# A nanobody against ribosomal protein bS20

The target is small ribosomal subunit protein bS20 from Verrucomicrobiota: MANTRSALKNIRKNKTRYAQNRAISSRLKTLEKRFLSSVEDKNKDDAISHAASFISALEKSGKRNMAHINKISRKKSRCSALISGI

The starting nanobody is: DVQLVESGGGLVQPGGSLRLSCAASGRTSFISVVGWFRQAPGKEREFVVAINRRGGTTDAVSLEGRFTISRDNAKNTVYLQINSLRPEDTAVYYCASKRSIDDDLSDDPDDYDYWGQGTLVTVSS

Modelled complex:
Amino acid sequence: MANTRSALKNIRKNKTRYAQNRAISSRLKTLEKRFLSSVEDKNKDDAISHAASFISALEKSGKRNMAHINKISRKKSRCSALISGI
Amino acid sequence: DVQLVESGGGLVQPGGSLRLSCAASGRTSFISVVGWFRQAPGKEREFVVAINRRGGTTDAVSLEGRFTISRDNAKNTVYLQINSLRPEDTAVYYCASKRSIDDDLSDDPDDYDYWGQGTLVTVSS
């Protein structure tokens, strides 16, 4: 069991990092859920509005390093693709 | 808004195999990851294996590849094939799902949004 955490570094977390990320993740999860629900309901106007809220919260939550900026860009692209499929 | 129902549990002999199913219903369009966890009596819930929408998988290294996950999107069902069963595999097996816009795999139960009620696998000693 000890090697599972060492071998799975991408899944590793520590207690302090977990606590800090939990509050941010809960807010972002709520916004993502609203966006996904509006896509499922085929409500394009709501989907656009909820995507804007979700991405804005992602950008405000974040560090300014290049890895985070690229992650946000990928999420923006995914949101746009989902909206286009409505 | 997502319901998960596990099935396929039962009593098996050591060395045997079993296939568990997890049928999803409700708002399933954005289930991005499905995972299997297990919990033996008196122990913490333990990660087994997960699959994402693109077919990528990750499993607990300690299980030595004996647990294989697959997905049938037409049936909204995920399968767990358990081979070379051992008495220590005796547990309640839970299906869990994550709804999100990305496909990031996770072994952390706190990342999963919906949980089934479990199916019991008993391996005779």
């Amino acid at each position: 069991m000890a090697n599972t955490r060492s071998a799975l570094k991408n899944i590793r977390k520590n207690k302090t990092r977990y606590a800090q990320n939990r509050a941010i993740s809960s807010r972002l999860k709520t916004l993502e859920k609203r966006f996904l629900s509006s896509v499922e309901d085929k409500n394009k106007d709501d989907a656009i509005s909820h995507a804007a809220s979700f991405i804005s919260a992602l950008e405000k939550s974040g560090k300014r390093n290049m890895a985070h900026i690229n992650k946000i860009s990928r999420k923006k692209s995914r949101c746009s693709a989902l909206i286009s499929g409505i | 808004d997502v319901q998960l129902v596990e099935s396929g549990g039962g009593l098996v002999q050591p060395g045997g195999s079993l296939r568990l199913s997890c049928a999803a219903s409700g708002r399933t369009s954005f289930i991005s990851v499905v995972g299997w966890f297990r919990q033996a009596p008196g122990k913490e819930r333990e990660f087994v294996v997960a699959i994402n929408r693109r077919g990528g998988t990750t499993d607990a290294v300690s299980l030595e590849g004996r647990f294989t996950i697959s997905r049938d999107n037409a049936k909204n069902t995920v399968y767990l094939q358990i081979n070379s069963l051992r008495p220590e595999d005796t547990a309640v097996y839970y299906c869990a799902s994550k709804r999100s816009i990305d496909d990031d795999l996770s072994d952390d139960p706190d990342d999963y949004d919906y949980w089934g009620q479990g199916t019991l696998v008993t391996v005779s000693s």

The site is helical, with hydrophobic target residues such as Phe35, Leu36 and Leu82 among many charged ones. The nanobody, numbered sequentially along its chain, reaches it mainly through the CDR1 and CDR3 loops. All structures and binding effects here come from computation, not experiment. Each design mutates the template, meaning the best nanobody so far, and is compared with it.

## Around target Leu36

What happens when CDR3's Ile101 is changed to Val? Predicted binding is essentially unchanged, so Ile stays. The shorter side chain still nestles against target Phe35, Leu36, Phe54 and Lys75. It stops packing against Glu32, but the backbone keeps its hydrogen bond there and adds one to Arg78.

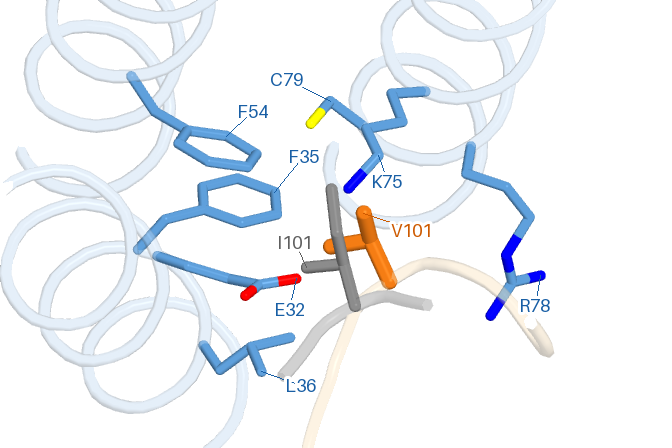
Ile101 to Val beside target Phe35, Leu36 and Lys75, with the old side chain gray, the new one orange and target residues blue. In every panel, a dashed line is a polar contact in that particular model; the text goes by what most predictions agree on, which may be fewer bonds.

How do Phe30 to Val in CDR1 and Ser106 to Trp in CDR3 fare together? Predicted affinity decreases, and the nanobody cannot be placed reliably. In the template, Phe30 covers target Leu36, Val39, Glu40 and Leu82, while Ser106 has no lasting contact. Val may reach too little of that patch, or Trp may disturb its loop.

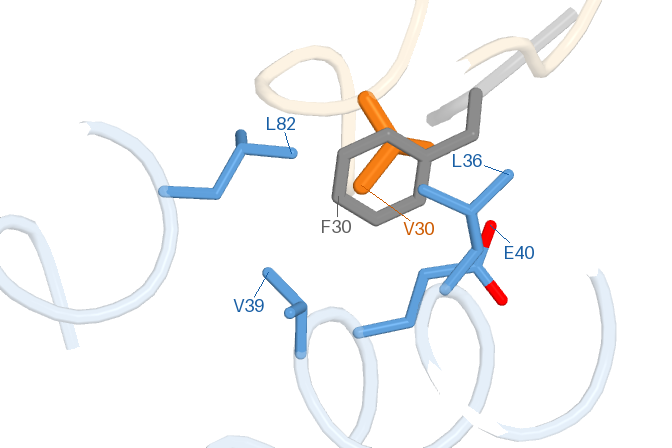
Phe30 to Val, with target Leu36, Val39, Glu40 and Leu82.

What about Ser100 to Thr with Ile101 to Gly? The pair is computed to be strongly unfavorable, leaving no dependable pose. Ser100 only grazes target Glu32 and Leu36, but Ile101 fills a largely hydrophobic niche. Gly would empty it and loosen the backbone, though Thr may also contribute.

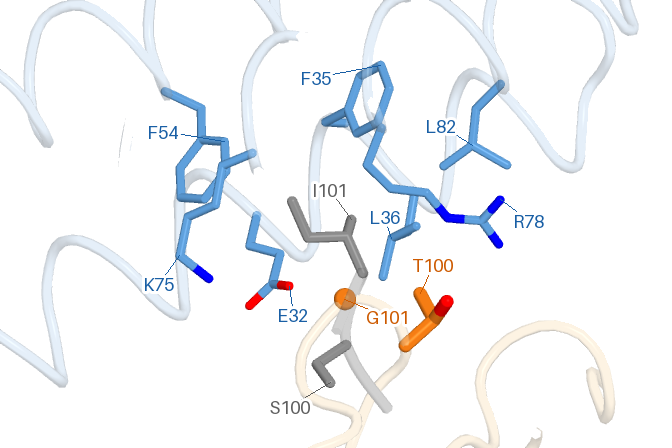
Ser100 to Thr and Ile101 to Gly, overlaid on the template's pose near target Glu32, Phe35 and Leu36.

Suppose CDR1's Arg27 goes to Lys and Ser100 to Trp? This brings a large predicted loss and an uncertain placement. Arg27 forms salt bridges with target Glu40 and Asp41, which Lys might reproduce poorly despite its charge. Trp could also be too bulky beside Glu32 and Leu36.

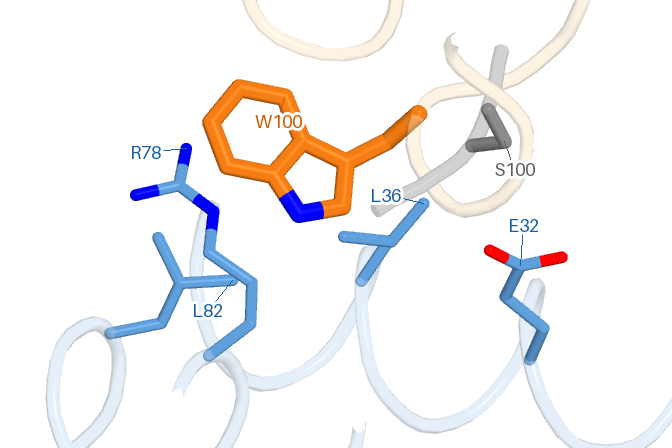
Ser100 to Trp, overlaid on the template's pose near target Glu32 and Leu36.

What follows from Phe30 to Gly with Ile101 to Leu? Predicted binding is reduced, with no trustworthy pose. Gly removes the ring that lies against target Leu36, and Leu branches differently from Ile, so either hydrophobic contact could suffer.

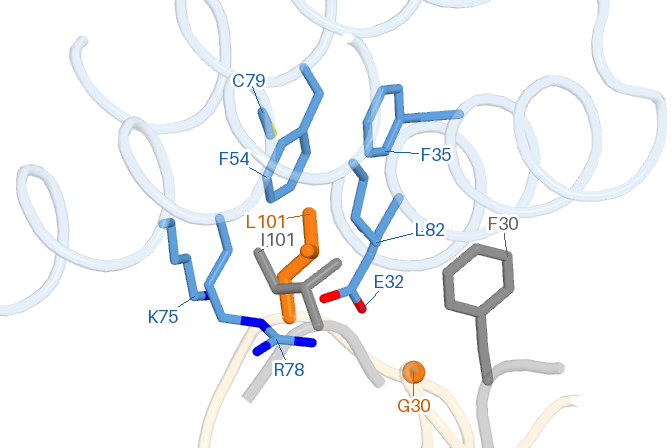
Phe30 to Gly and Ile101 to Leu, with target Phe35, Phe54 and Leu82.

## The loops and target Glu32, Lys33 and Glu40

What do Thr58 to Leu in CDR2 and Asp107 to Met in CDR3 do? Predicted affinity stays about level, and the template is retained. Neither position holds a contact before or after, so the added hydrophobic surface apparently finds no partner.

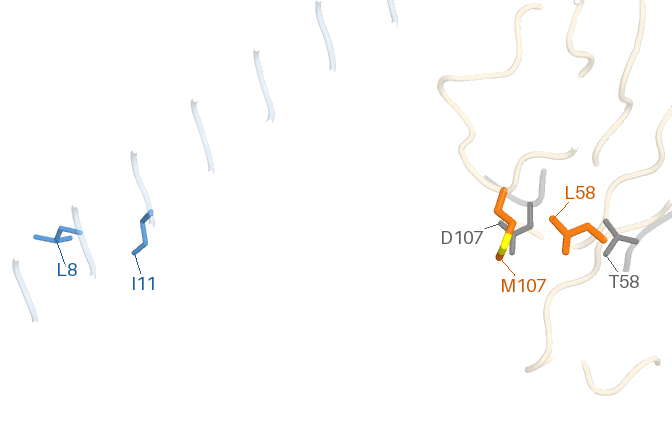
Thr58 to Leu and Asp107 to Met, with target Leu8 and Ile11.

And CDR3's Arg99 to Phe, combined with Ile101 to Val? Predicted affinity increases, and both mutations enter the template. Position 99 trades a salt bridge with target Glu40 for contact with Lys33, whose long aliphatic stem can suit a ring. Val101 leaves Phe54 but reaches Arg78 and Leu82. Binder Ser29 now hydrogen-bonds to target Glu40, and binder Ser100 to Lys75. Since Val alone made little difference, Phe99 probably drives the gain.

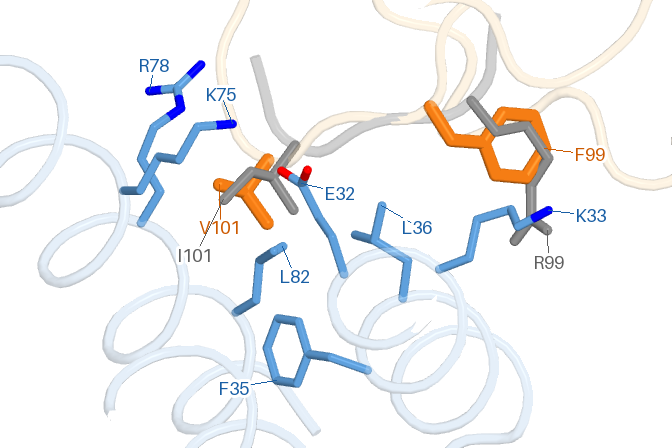
Arg99 to Phe and Ile101 to Val, with target Lys33, Leu36 and Arg78.

How does the interface respond to Arg27 to Asn with Phe30 to Ile? Predicted binding is sharply reduced, and the nanobody shifts. Asn27 hydrogen-bonds to the backbone of target Glu40 but cannot replace the salt bridges. Ile30 keeps Val39 and Glu40 while losing Leu36 and Leu82. The hydrogen bonds just gained by binder Ser29 and Ser100 also disappear.

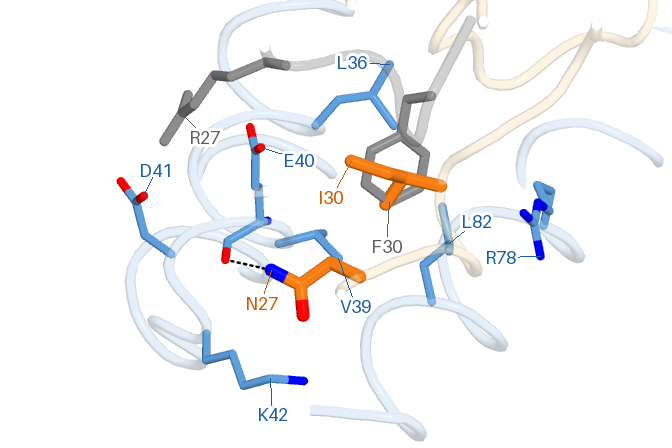
Arg27 to Asn and Phe30 to Ile, with target Leu36, Glu40 and Asp41.

What if Phe99 goes to Gly and Tyr114 to His? These CDR3 mutations are predicted to weaken binding greatly, and no reliable pose emerges. Both original rings rest against target Lys33. Removing one and making the other smaller and more polar plausibly uncovers that lysine.

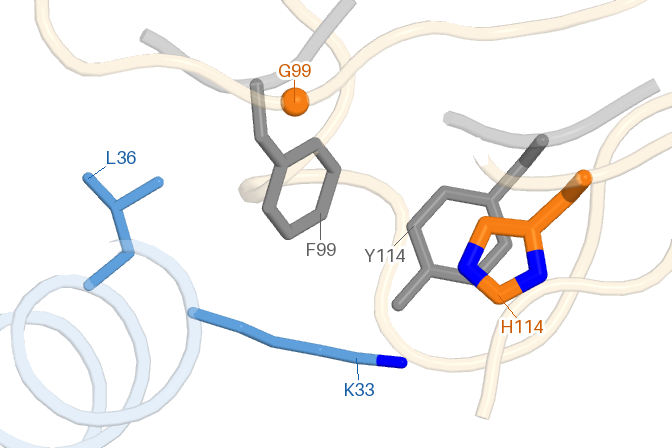
Phe99 to Gly and Tyr114 to His, with target Lys33 and Leu36.

What does Ser100 to Asn do by itself? Predicted affinity falls steeply, and the placement becomes doubtful. Ser100 hydrogen-bonds to target Glu32 and Lys75 in this template. Asn is also polar but larger, so space may be tight here, which would fit the earlier designs carrying Thr and Trp.

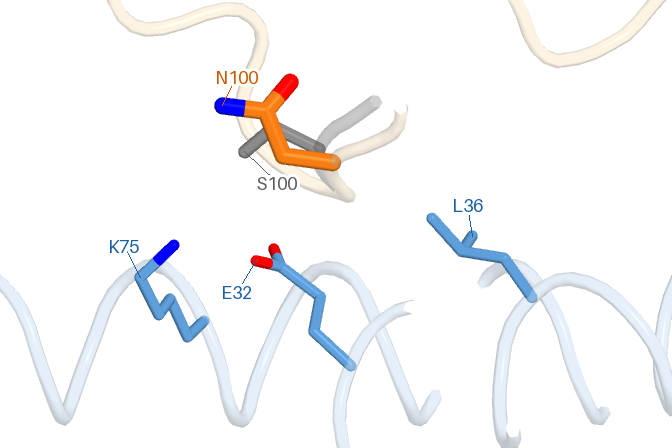
Ser100 to Asn, with target Glu32, Leu36 and Lys75.

## Along the helix from target Arg22 to Glu40

Where do Phe30 to Leu and CDR3's Asp110 to Phe lead? They give a predicted gain, and both are carried forward. Leu30 keeps target Leu36 and Glu40 but releases Val39 and Leu82. Position 110 exchanges a salt bridge with Arg22 for packing along Arg22, Ser25 and Ser26, plus a backbone hydrogen bond to Lys29. That broader contact may outweigh an exposed ion pair, although neither mutation is tested alone.

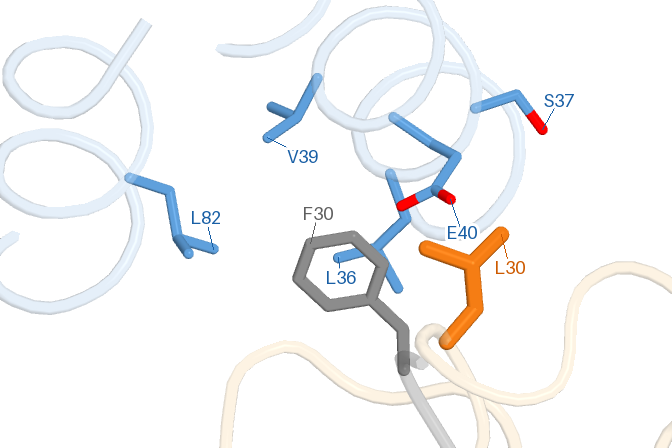
Phe30 to Leu, with target Leu36, Ser37 and Glu40.

What comes of neutralizing CDR3's Asp113 to Asn? Predicted binding is improved, and Asn joins the template. Salt bridges with target Lys29 and Lys33 give way to simple packing against Lys29. Elsewhere, binder Asp102 settles against target Arg74, and binder Ser100 loses its bond to Glu32. The contacts do not readily explain the gain, though an amide may be cheaper to strip of water.

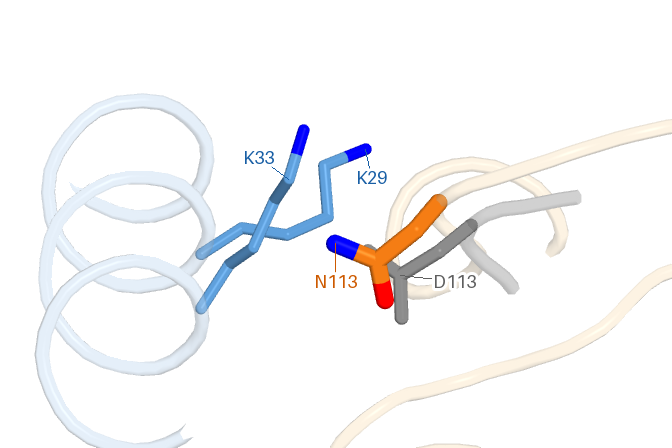
Asp113 to Asn, with target Lys29 and Lys33.

How about Val101 to Asp with CDR3's Tyr112 to Leu? The result is a large predicted loss, without a credible pose. Asp would put a charge against target Phe35, Leu36 and Leu82, near acidic Glu32. Tyr112 bonds to Lys29 through its backbone, which Leu could also do, so Asp is the likelier cause.

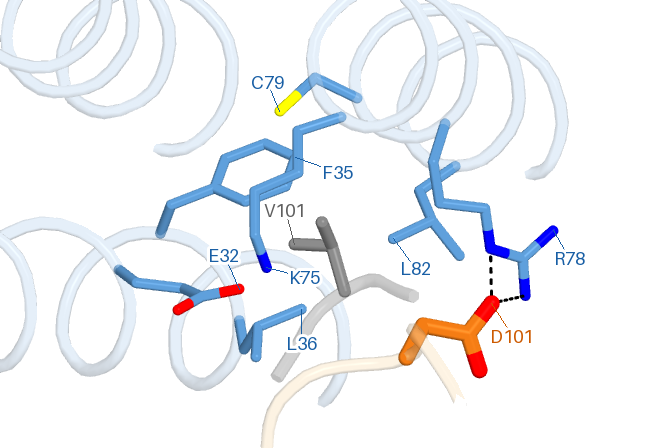
Val101 to Asp, with target Glu32, Phe35, Leu36 and Leu82.

What happens on reverting Val101 to Ile and Phe110 to Asp? This is computed to be very unfavorable. Ile keeps Val's contacts and adds target Cys79. Asp110 recovers the Arg22 salt bridge but gives up the packing along Arg22, Ser25 and Ser26. Because Ile and Val were interchangeable earlier, losing the ring probably matters more.

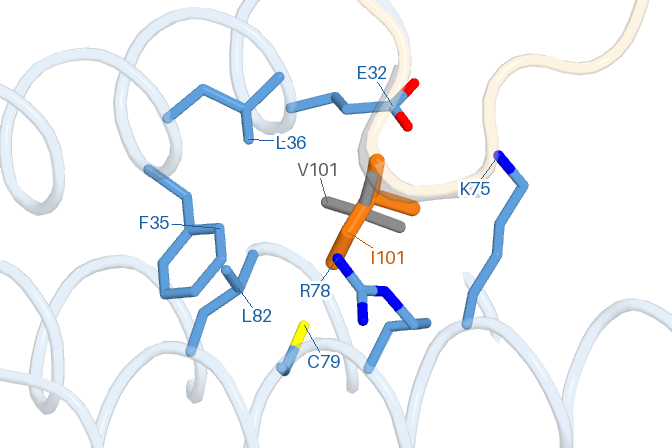
Val101 to Ile, with target Phe35, Leu36 and Cys79.

## The charged borders

What is the effect of Leu30 to Arg? Predicted affinity decreases. Arg still touches target Leu36 and Ser37, and adds a hydrogen bond to Ser37 and a salt bridge with Glu40. However, its positive charge sits near Lys33, and repulsion may outweigh those additions.

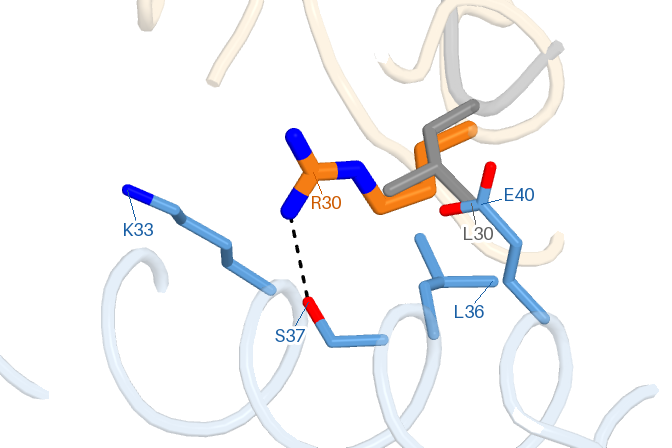
Leu30 to Arg, with target Lys33, Leu36, Ser37 and Glu40.

How do Asp104 to Glu and Asp111 to His, both in CDR3, compare? Predicted binding hardly moves, and neither is adopted. Where Asp104 only brushes target Lys71, the longer Glu forms salt bridges with Lys71 and Lys75. Position 111 remains marginal near Lys29. Water may compete too well for the new pairs to count.

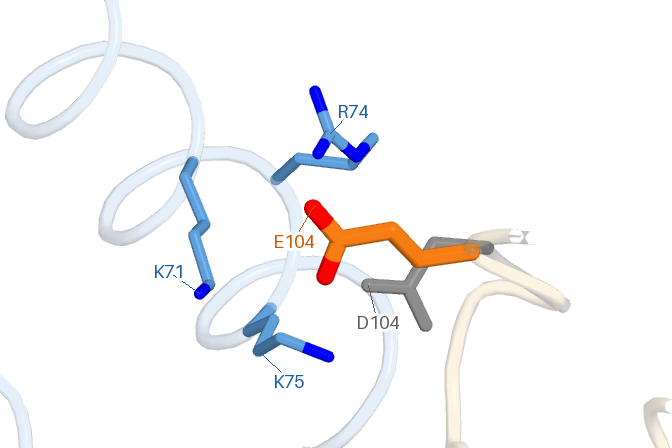
Asp104 to Glu, with target Lys71, Arg74 and Lys75.

What about lengthening CDR3's Asp102 to Glu? It is predicted to weaken binding. Glu keeps the packing and salt bridges with target Arg74 and Lys75, and even escapes the like charge of Glu32. Neighboring Val101 stops packing against Glu32 while Ser100 regains its bond there. The loop may be slightly displaced, but the contacts offer no clear explanation.

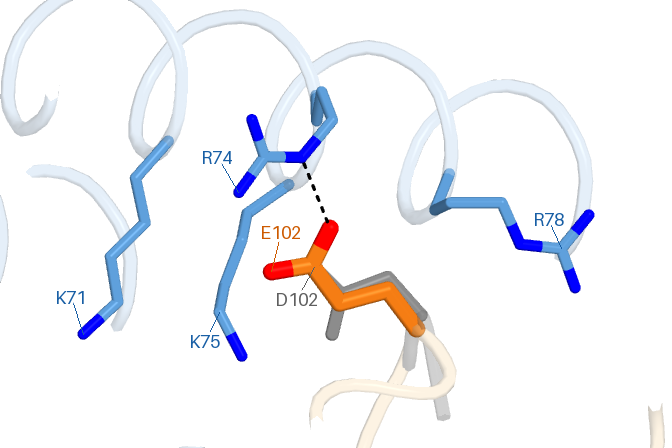
Asp102 to Glu, with target Arg74 and Lys75.

And Arg27 to Tyr with Asp102 to Gln? Predicted affinity drops heavily, and the pose is unresolved. Arg27 pairs with target Asp41, and Asp102 with Arg74 and Lys75. Neutral replacements can form none of these salt bridges, and either loss could be responsible.

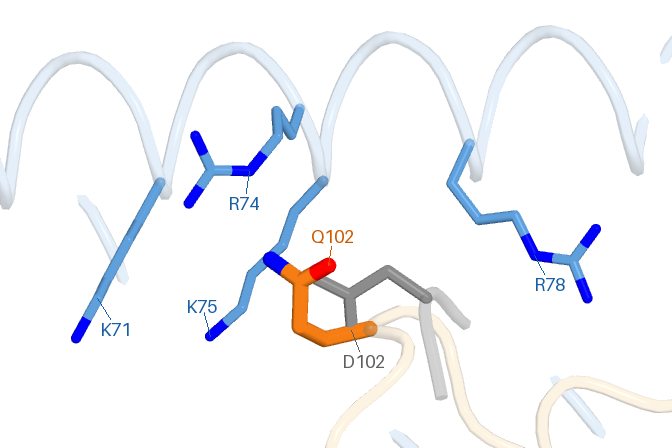
Asp102 to Gln, with target Arg74 and Lys75.

## What the target wants

The best design carries Phe30 to Leu, Arg99 to Phe, Ile101 to Val, Asp110 to Phe and Asp113 to Asn. Its interface is confidently modelled, and its predicted binding is far better than at the start.

Its sequence is: DVQLVESGGGLVQPGGSLRLSCAASGRTSLISVVGWFRQAPGKEREFVVAINRRGGTTDAVSLEGRFTISRDNAKNTVYLQINSLRPEDTAVYYCASKFSVDDDLSDDPFDYNYWGQGTLVTVSS

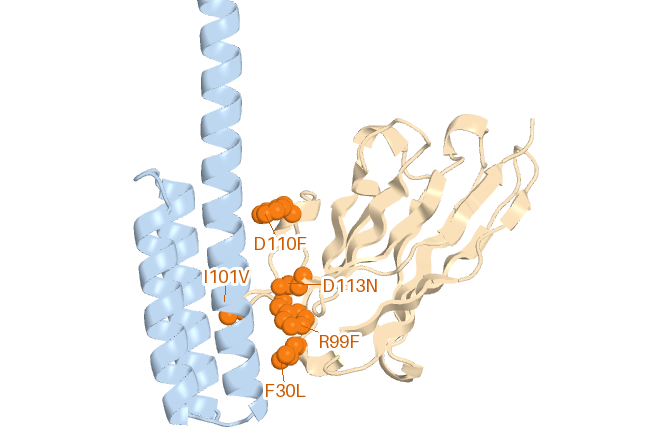
The final complex, with the target pale blue, the nanobody pale orange and its mutated side chains as orange spheres.

The predictions favor a compact, branched hydrophobe at binder position 101, against target Phe35, Leu36 and Leu82, and Leu or Phe at 30, beside Leu36. They favor rings at binder 99 and 114 against target Lys33, and at 110 along Arg22, Ser25 and Ser26. Position 100 does best as a small Ser, and 113 as neutral Asn. The charges that seem worth keeping are binder Arg27, facing target Asp41, and binder Asp102, facing Arg74 and Lys75.

The predictions disfavor larger residues at 100, Arg at 30 and Glu at 102. Less certainly, since these mutations come in pairs, they disfavor Gly at the packing positions and a charge at 101. On this highly charged target, an extra salt bridge is no guarantee of a predicted gain, and close nonpolar packing often appears to serve better.